# Binding a lysine-bearing loop of a phage XkdN-like protein

A loop lysine, offering both a charged tip and a hydrocarbon stem, lies amid the binding site on the target, a phage XkdN-like protein from Eubacterium. A 92-residue minibinder meets the site with its β-strands.

Target sequence: MGEMELFFKCNKENRENREMPVCSTLKDENGNVVMWQIRHITTEENEDIRQECMEEKGGKYRLNVNKYLSKITAMSVVYPNLYDADLQDSYGKKTPESLLKAIVDCPGEYDSLVSFVQDINGFTSLREDIEKAKK

Starting binder: GPSYRLSVVYDKSDGIDIEKEKEEIVGSLKKEEVLKAEVQEEDDNQIVILDLRSLESVEKVIEREKKKAAEQILVQIDENGKKKFLKKIKRQ

Structure prediction before any mutation:
């Protein structure tokens, strides 16, 4: 019996996709708000996006927070498929993050989706740290 | 046969001259292979959008731009105008 067996990948539970009513103006044939499918982000995916969104200003590196949040949030959306060509053409957008903002065109609803993505990935403390840094 | 739309997405912070890059990509291909070439800006991105006649031309552009582009998005357009997302390619 291996000492580290509890940490083996086969013994780790999967994190299931979450459902959220993101956009109140998108309703199904029964008049119910369409439920979106949101996945979890891996540590590696998060690190890659953070690196992509680092900007040098005045000899210091800073995270472009809005760019980071838009990319990580769009990456999490499984349904609708933000890469679907007809969907993109319907809004005239070519990237998933710009399409997401065009679909969720209510700023409060967009911010709620961003917060939900942070919450399901355990980013509550990171969001608080970002707000503290702005002070 | 089908045609192909390749969207070559560049991060604005990389400082690429998007019109010049489009002209260089188009110039690297046979004239008959390029059905349409245009640029678009979205948020933090600049995008070269290419409608190409063949997958051979698509692969040439993917290979050419793989280190510069933040992302490349490939869509197939059939003879009836139906579009199908095929794949995305991240920066290499």
């Amino acid at each position: 019996m291996g000492e580290m067996e509890l940490f083996f990948k086969c013994n780790k539970e999967n994190r299931e996709n979450r459902e959220m009513p993101v956009c109140s103006t998108l309703k199904d044939e029964n008049g119910n708000v369409v439920m979106w499918q949101i996945r979890h982000i891996t540590t590696e995916e998060n690190e890659d996006i953070r690196q992509e969104c680092m900007e040098e200003k005045g000899g210091k590196y800073r995270l472009n927070v809005n760019k980071y949040l838009s990319k990580i949030t769009a990456m999490s959306v499984v349904y609708p498929n933000l890469y679907d060509a007809d969907l993109q053409d319907s809004y005239g957008k070519k990237t998933p993050e710009s399409l997401l903002k065009a679909i969720v065109d209510c700023p409060g609803e967009y911010d709620s989706l961003v917060s939900f993505v942070q919450d399901i990935n355990g980013f509550t403390s990171l969001r608080e740290d970002i707000e503290k840094a702005k002070k | 046969g089908p045609s192909y739309r390749l969207s070559v997405v560049y991060d604005k912070s990389d400082g690429i001259d998007i019109e010049k890059e489009k002209e260089e990509i188009v110039g690297s291909l046979k004239k008959e292979e390029v059905l349409k070439a245009e640029v678009q800006e979205e948020d933090d991105n600049q995008i070269v959008i290419l409608d190409l006649r063949s997958l051979e031309s698509v692969e040439k552009v993917i290979e050419r731009e793989k280190k510069k582009a933040a992302e490349q998005i490939l869509v197939q357009i059939d003879e009836n105008g139906k579009k199908k997302f095929l794949k995305k390619i991240k920066r290499q």

That lysine is target K94, with Y83 and several charged helix residues nearby. All structures and outcomes here are computed from models of the interface, not measured. Each round modifies the running best, initially the starting binder, and substitutions always refer to the binder.

## The flanks of the site

Round 1 tests V9T+I73L, which is predicted to impair binding severely. Binder V9 originally rests against target T95, and I73 against target Y83. The variant cannot be placed reliably, so the effects of added polarity and altered branching remain unresolved.

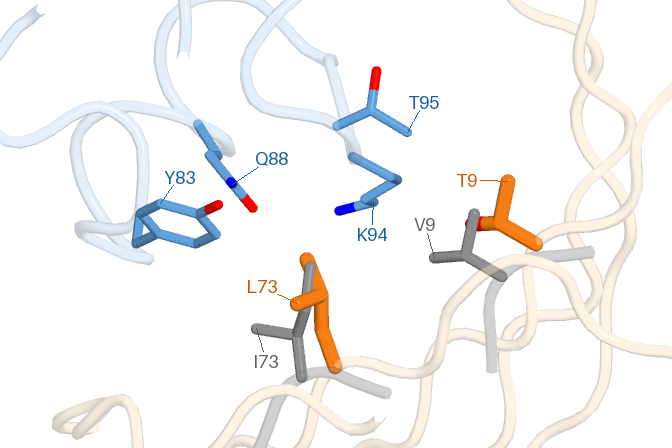
V9T+I73L near target Y83 and T95, with old side chains gray, new ones orange and target residues blue. Here and below, any dashes link polar atoms that lie close in one sampled model; the description keeps to bonds found in a majority of the models.

With D43S+N45D in round 2, predicted affinity falls sharply. Serine gives up binder D43's salt bridge to target K101, while aspartate turns N45's hydrogen bond with target E97 into a meeting of negative charges. Binder E71 also loses contact with target Y83. Poorer charge matching is a plausible cause.

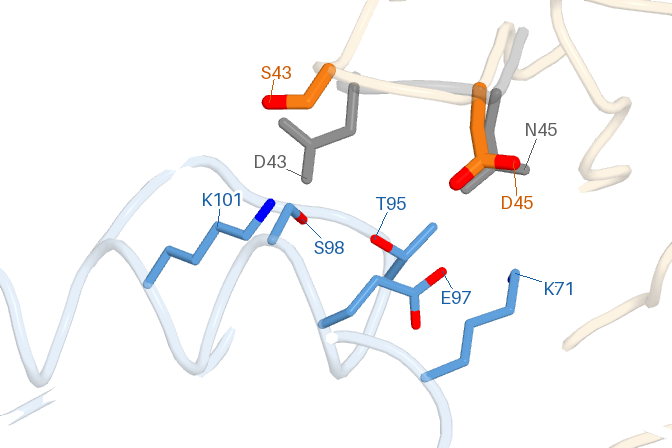
D43S+N45D beside target E97, S98 and K101.

In round 3, S3T+K67H outperforms in silico and becomes the running best. Neither binder position, on strand 1 and helix 2 respectively, touches the target consistently before or after, so the contacts do not explain the gain.

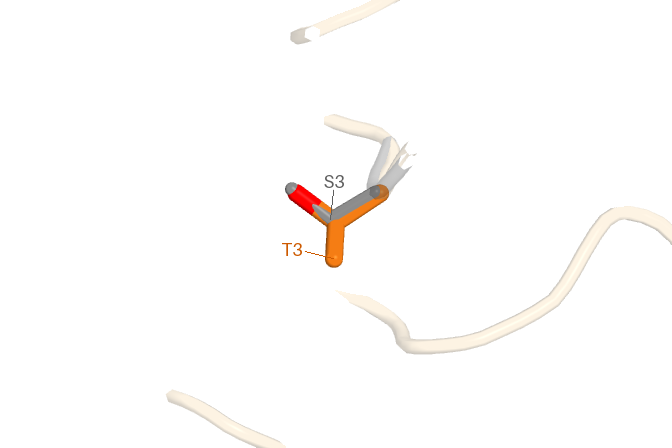
S3T, with no target residue close enough to draw.

Round 4 adds R5E+I73F, which is expected to enhance affinity and is carried forward. On strand 1, glutamate trades a salt bridge with target D89 for one with K94, whose charge the arginine shared. On strand 4, phenylalanine keeps the contact with target Y83 and also reaches T95 and P96, suggesting that a broad ring fills this surface better. Binder E71 gains a salt bridge to target K71, though it also nears the acidic E52 and E97. Neither substitution can be credited alone.

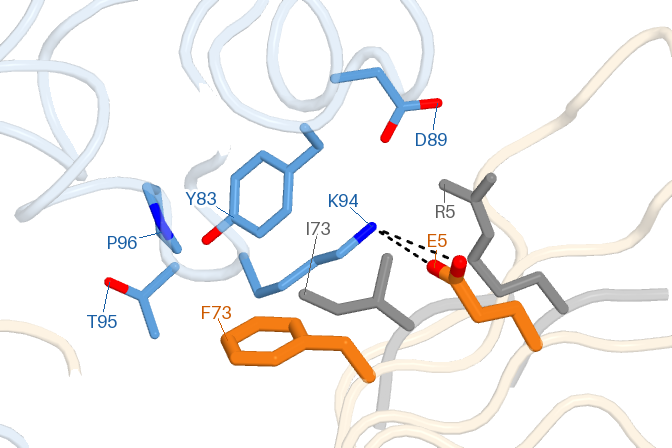
R5E+I73F among target Y83, D89, K94, T95 and P96.

## The target loop from G92 to T95

E42V+F85Y, in round 5, underperforms the running best by a wide margin in silico. Binder E42, on strand 2, lies against target K93, K94 and S98, hydrogen-bonding to the K94 and T95 backbone and the T95 and S98 side chains. Valine's side chain cannot form such bonds. However, tyrosine also adds a hydroxyl to a ring that meets target Y83, and no dependable complex emerges to separate the effects.

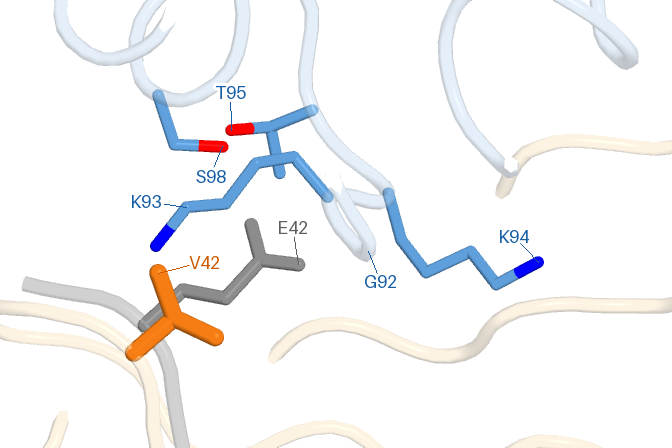
E42V laid onto the earlier pose, beside target K94, T95 and S98.

Predicted affinity drops steeply with E42A+D43Y in round 6. The binder's placement becomes uncertain, plausibly because alanine removes the hydrogen-bonding carboxylate and tyrosine removes the charge paired with target K101.

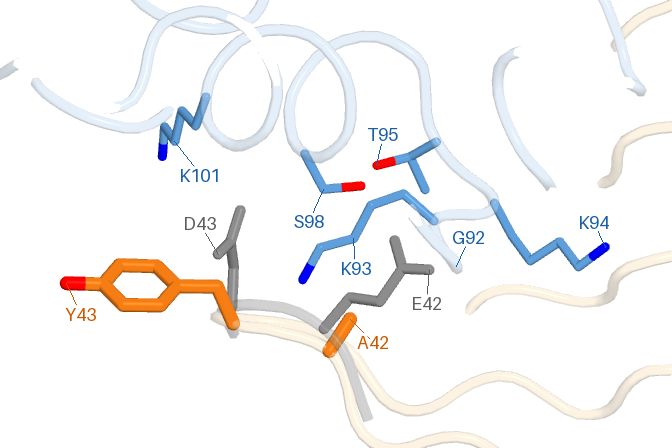
E42A+D43Y overlaid on the earlier pose, near target T95, S98 and K101.

Round 7 combines E5M+E42K+I49L and is expected to reduce affinity greatly. All three original residues contact target K94. The variant removes that lysine's salt-bridge partner, introduces a positive charge nearby and reshapes a nonpolar neighbor. Any of these could contribute, and the modelled arrangement is too uncertain to say which.

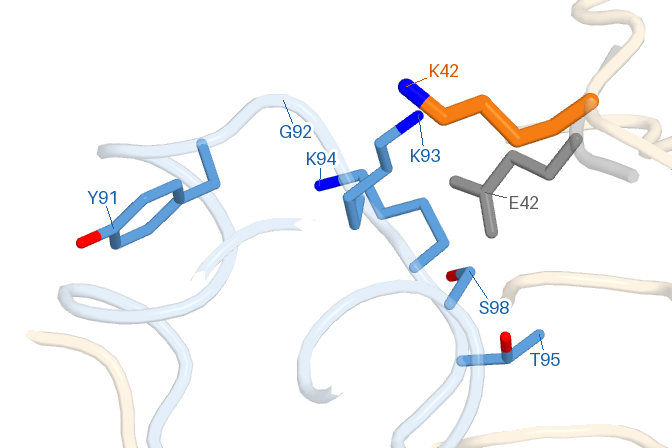
E42K superimposed on the earlier pose, facing target K93, K94 and T95.

In round 8, E5Y+Q40Y is predicted to impair binding substantially. Binder Y5 only grazes target K94, and Y40 leans on that lysine in place of Q40's hydrogen bond to the target G92 backbone. Binder E42 also loses a hydrogen bond to target T95, and D43 its bridge to target K101. The added aromatic packing apparently cannot repay these polar losses.

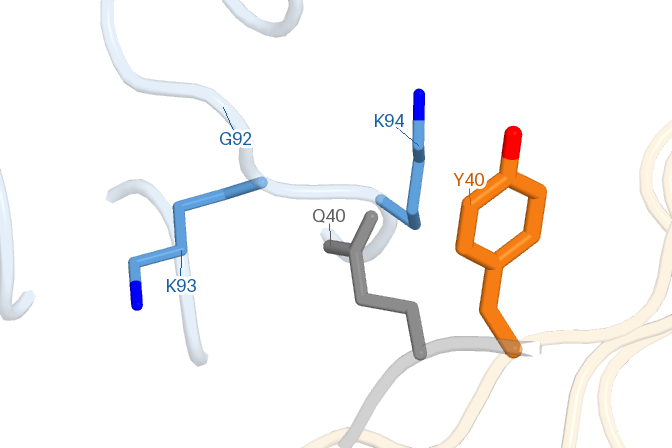
Q40Y alongside target G92, K93 and K94.

Round 9 brings E42D+I47V, and predicted affinity falls. Aspartate keeps a hydrogen bond to target T95 and contact with S98, but loses the backbone bonds, the S98 bond and the packing against K93 and K94. Binder position 47 makes only marginal contact either way. Since charge is unchanged, glutamate's extra reach probably matters.

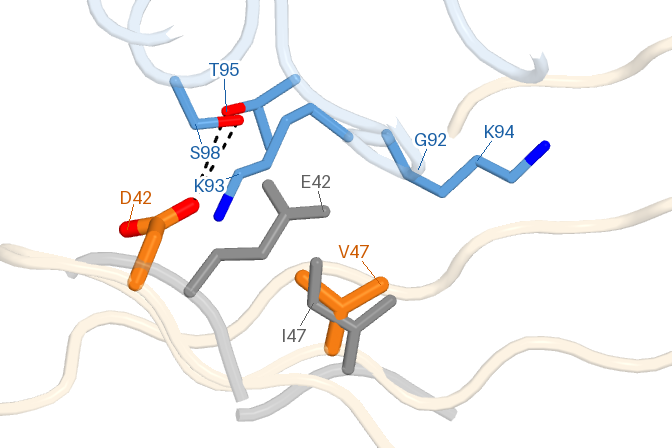
E42D+I47V next to target K94, T95 and S98.

## The charged rim

E42D+N45S+K83E underperforms heavily in silico in round 10, yielding no trustworthy placement. Besides shortening binder E42, it reverses the charge of K83 on strand 5, which pairs with target D89, so repulsion is a likely extra cost. Binder N45 has little contact left to lose.

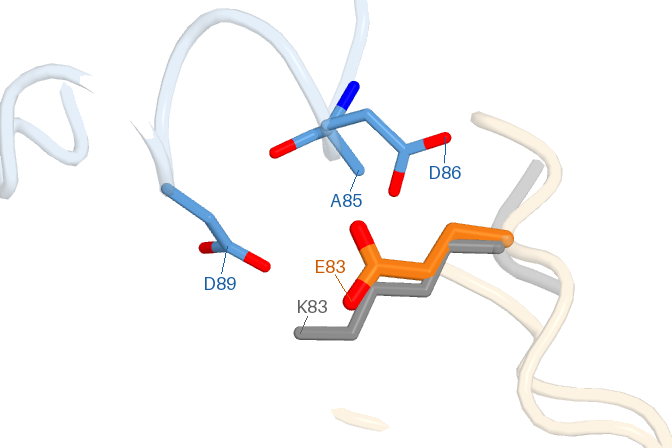
K83E laid onto the earlier pose, near target A85, D86 and D89.

Round 11, E5D+D43E, leaves predicted affinity essentially unchanged and is not retained. The longer binder E43 still pairs with target K101, whereas the shorter D5 scarcely reaches target K94. Binder I47 gains packing on that lysine as E42 sheds some loop contacts. The salt bridge from position 5 thus appears dispensable here.

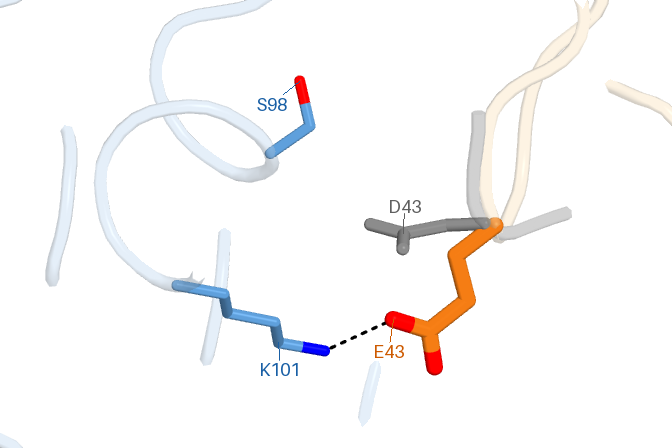
D43E with target S98 and K101.

Predicted affinity also holds about level for D11S+Q40K in round 12, and the running best stands. Serine forfeits the salt bridge to target K67, while lysine preserves the hydrogen bond to the target G92 backbone. Glutamine and lysine can both donate to a carbonyl, which may explain the tolerance.

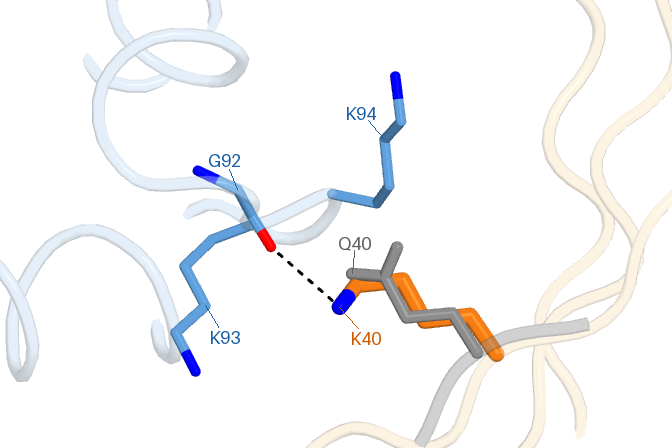
Q40K beside target G92, K93 and K94.

In round 13, E5R+K31G+D51Y is predicted to improve binding and becomes the running best. The restored arginine bridges to target D89 and lies along K94 despite their like charges. Binder K83 gains a salt bridge to target D86 and no longer crowds K94. Binder positions 31, in a loop, and 51, on strand 3, make no lasting target contact, but they could act indirectly, so arginine is not shown to beat glutamate by itself.

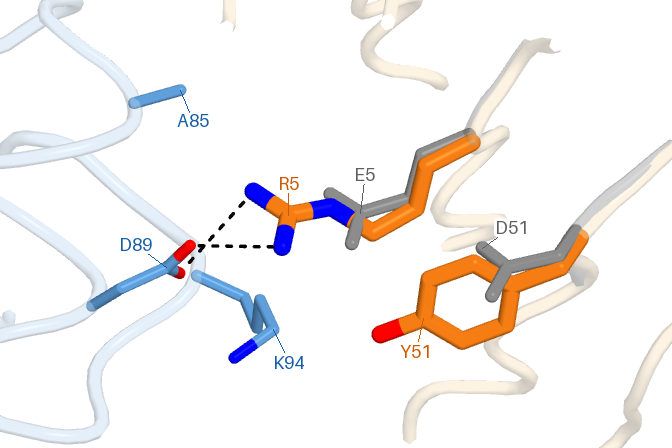
E5R+D51Y with target A85, D89 and K94.

## The strands facing target Y83, A85 and K94

Round 14 tests E42F+K83R, for which predicted affinity falls steeply. No reliable complex is obtained. Arginine retains the charge that suits target D86 and D89, so suspicion rests mainly on replacing binder E42's hydrogen-bonding group with a bulky ring.

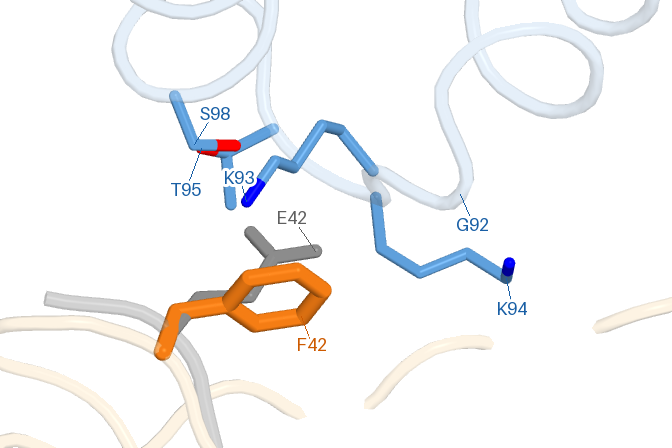
E42F overlaid on the earlier pose, against target K94, T95 and S98.

S7V+F85P, in round 15, is expected to reduce affinity. Valine gains packing against target K94, but proline merely brushes Y83 where phenylalanine sat against it, and binder F73 loses contact with target T95. Lacking a backbone amide hydrogen, proline may also distort strand 5.

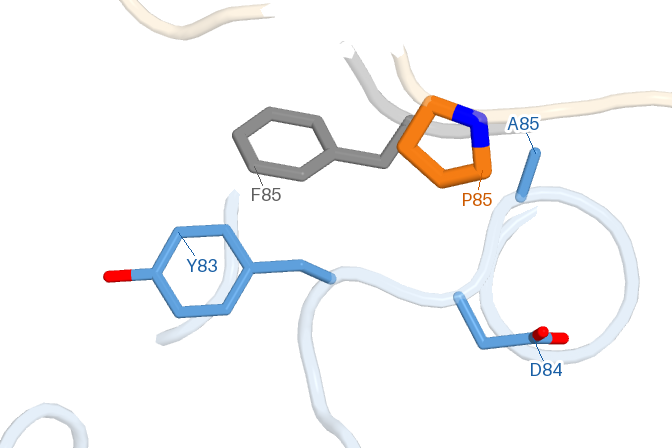
F85P near target Y83, D84 and A85.

In round 16, R5L+N45F+F85M underperforms drastically in silico, and its binding geometry is unresolved. Leucine cannot pair with target D89, methionine removes a ring from beside target Y83, and phenylalanine adds bulk near target T95. Their separate costs are unknown.

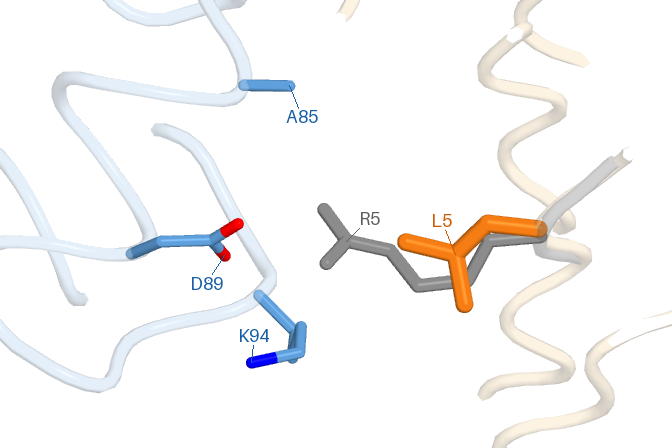
R5L superimposed on the earlier pose, near target A85, D89 and K94.

Round 17 introduces I49E+V75S, which is predicted to impair binding severely. Binder I49 normally rests on target K94, and V75 on target A85. Although glutamate could in principle pair with the lysine, the variant finds no convincing placement, suggesting that at least one of these contacts needs to stay nonpolar.

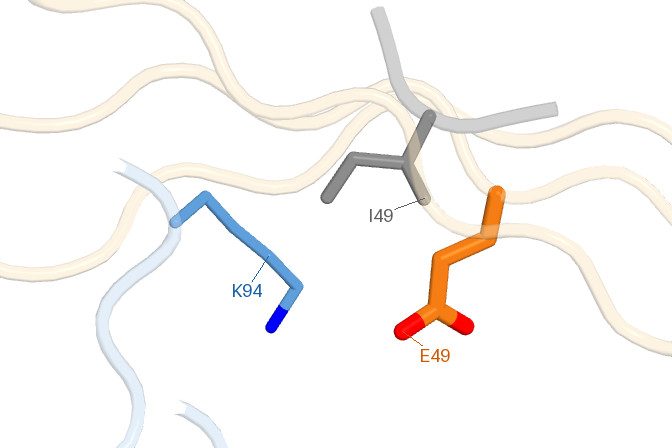
I49E laid onto the earlier pose, beside target K94.

## The interface as a whole

The best design comes from round 13 and far outperforms the start in silico, with a confidently modelled interface. It carries S3T+K31G+D51Y+K67H+I73F, with position 5 back at arginine.

Final binder: GPTYRLSVVYDKSDGIDIEKEKEEIVGSLKGEEVLKAEVQEEDDNQIVILYLRSLESVEKVIEREKHKAAEQFLVQIDENGKKKFLKKIKRQ

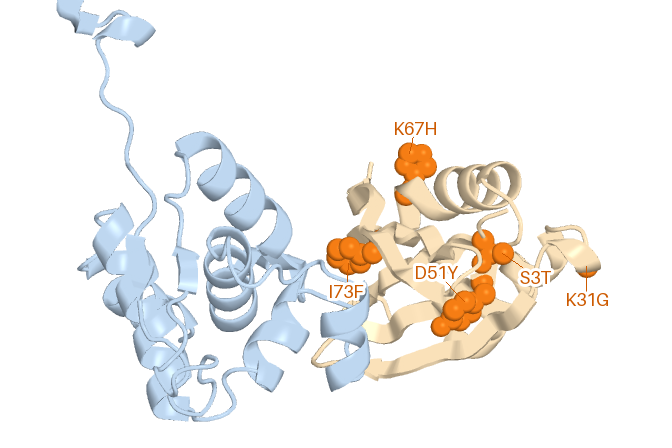
The final complex, with the target pale blue, the binder pale orange and side chains that differ from the start as orange spheres.

The predictions favor glutamate at binder position 42, long enough to hydrogen-bond with the target's K94 backbone, T95 and S98. Every variant replacing it fares worse, although each carries other substitutions too. They also favor phenylalanine at binder positions 73 and 85 around target Y83, and nonpolar side chains at 49 and 75 against target K94 and A85.

Around these contacts, the preferred designs place a positive residue at 83 facing target D86 and D89, an acid at 43 facing target K101, and a hydrogen-bond donor at 40 for target G92. Position 5 accommodates either charge, with target D89 and K94 both in reach. The models argue against shortened, nonpolar or positive residues at 42, acids facing target D89 or E97, proline at 85, and making the nonpolar contacts polar.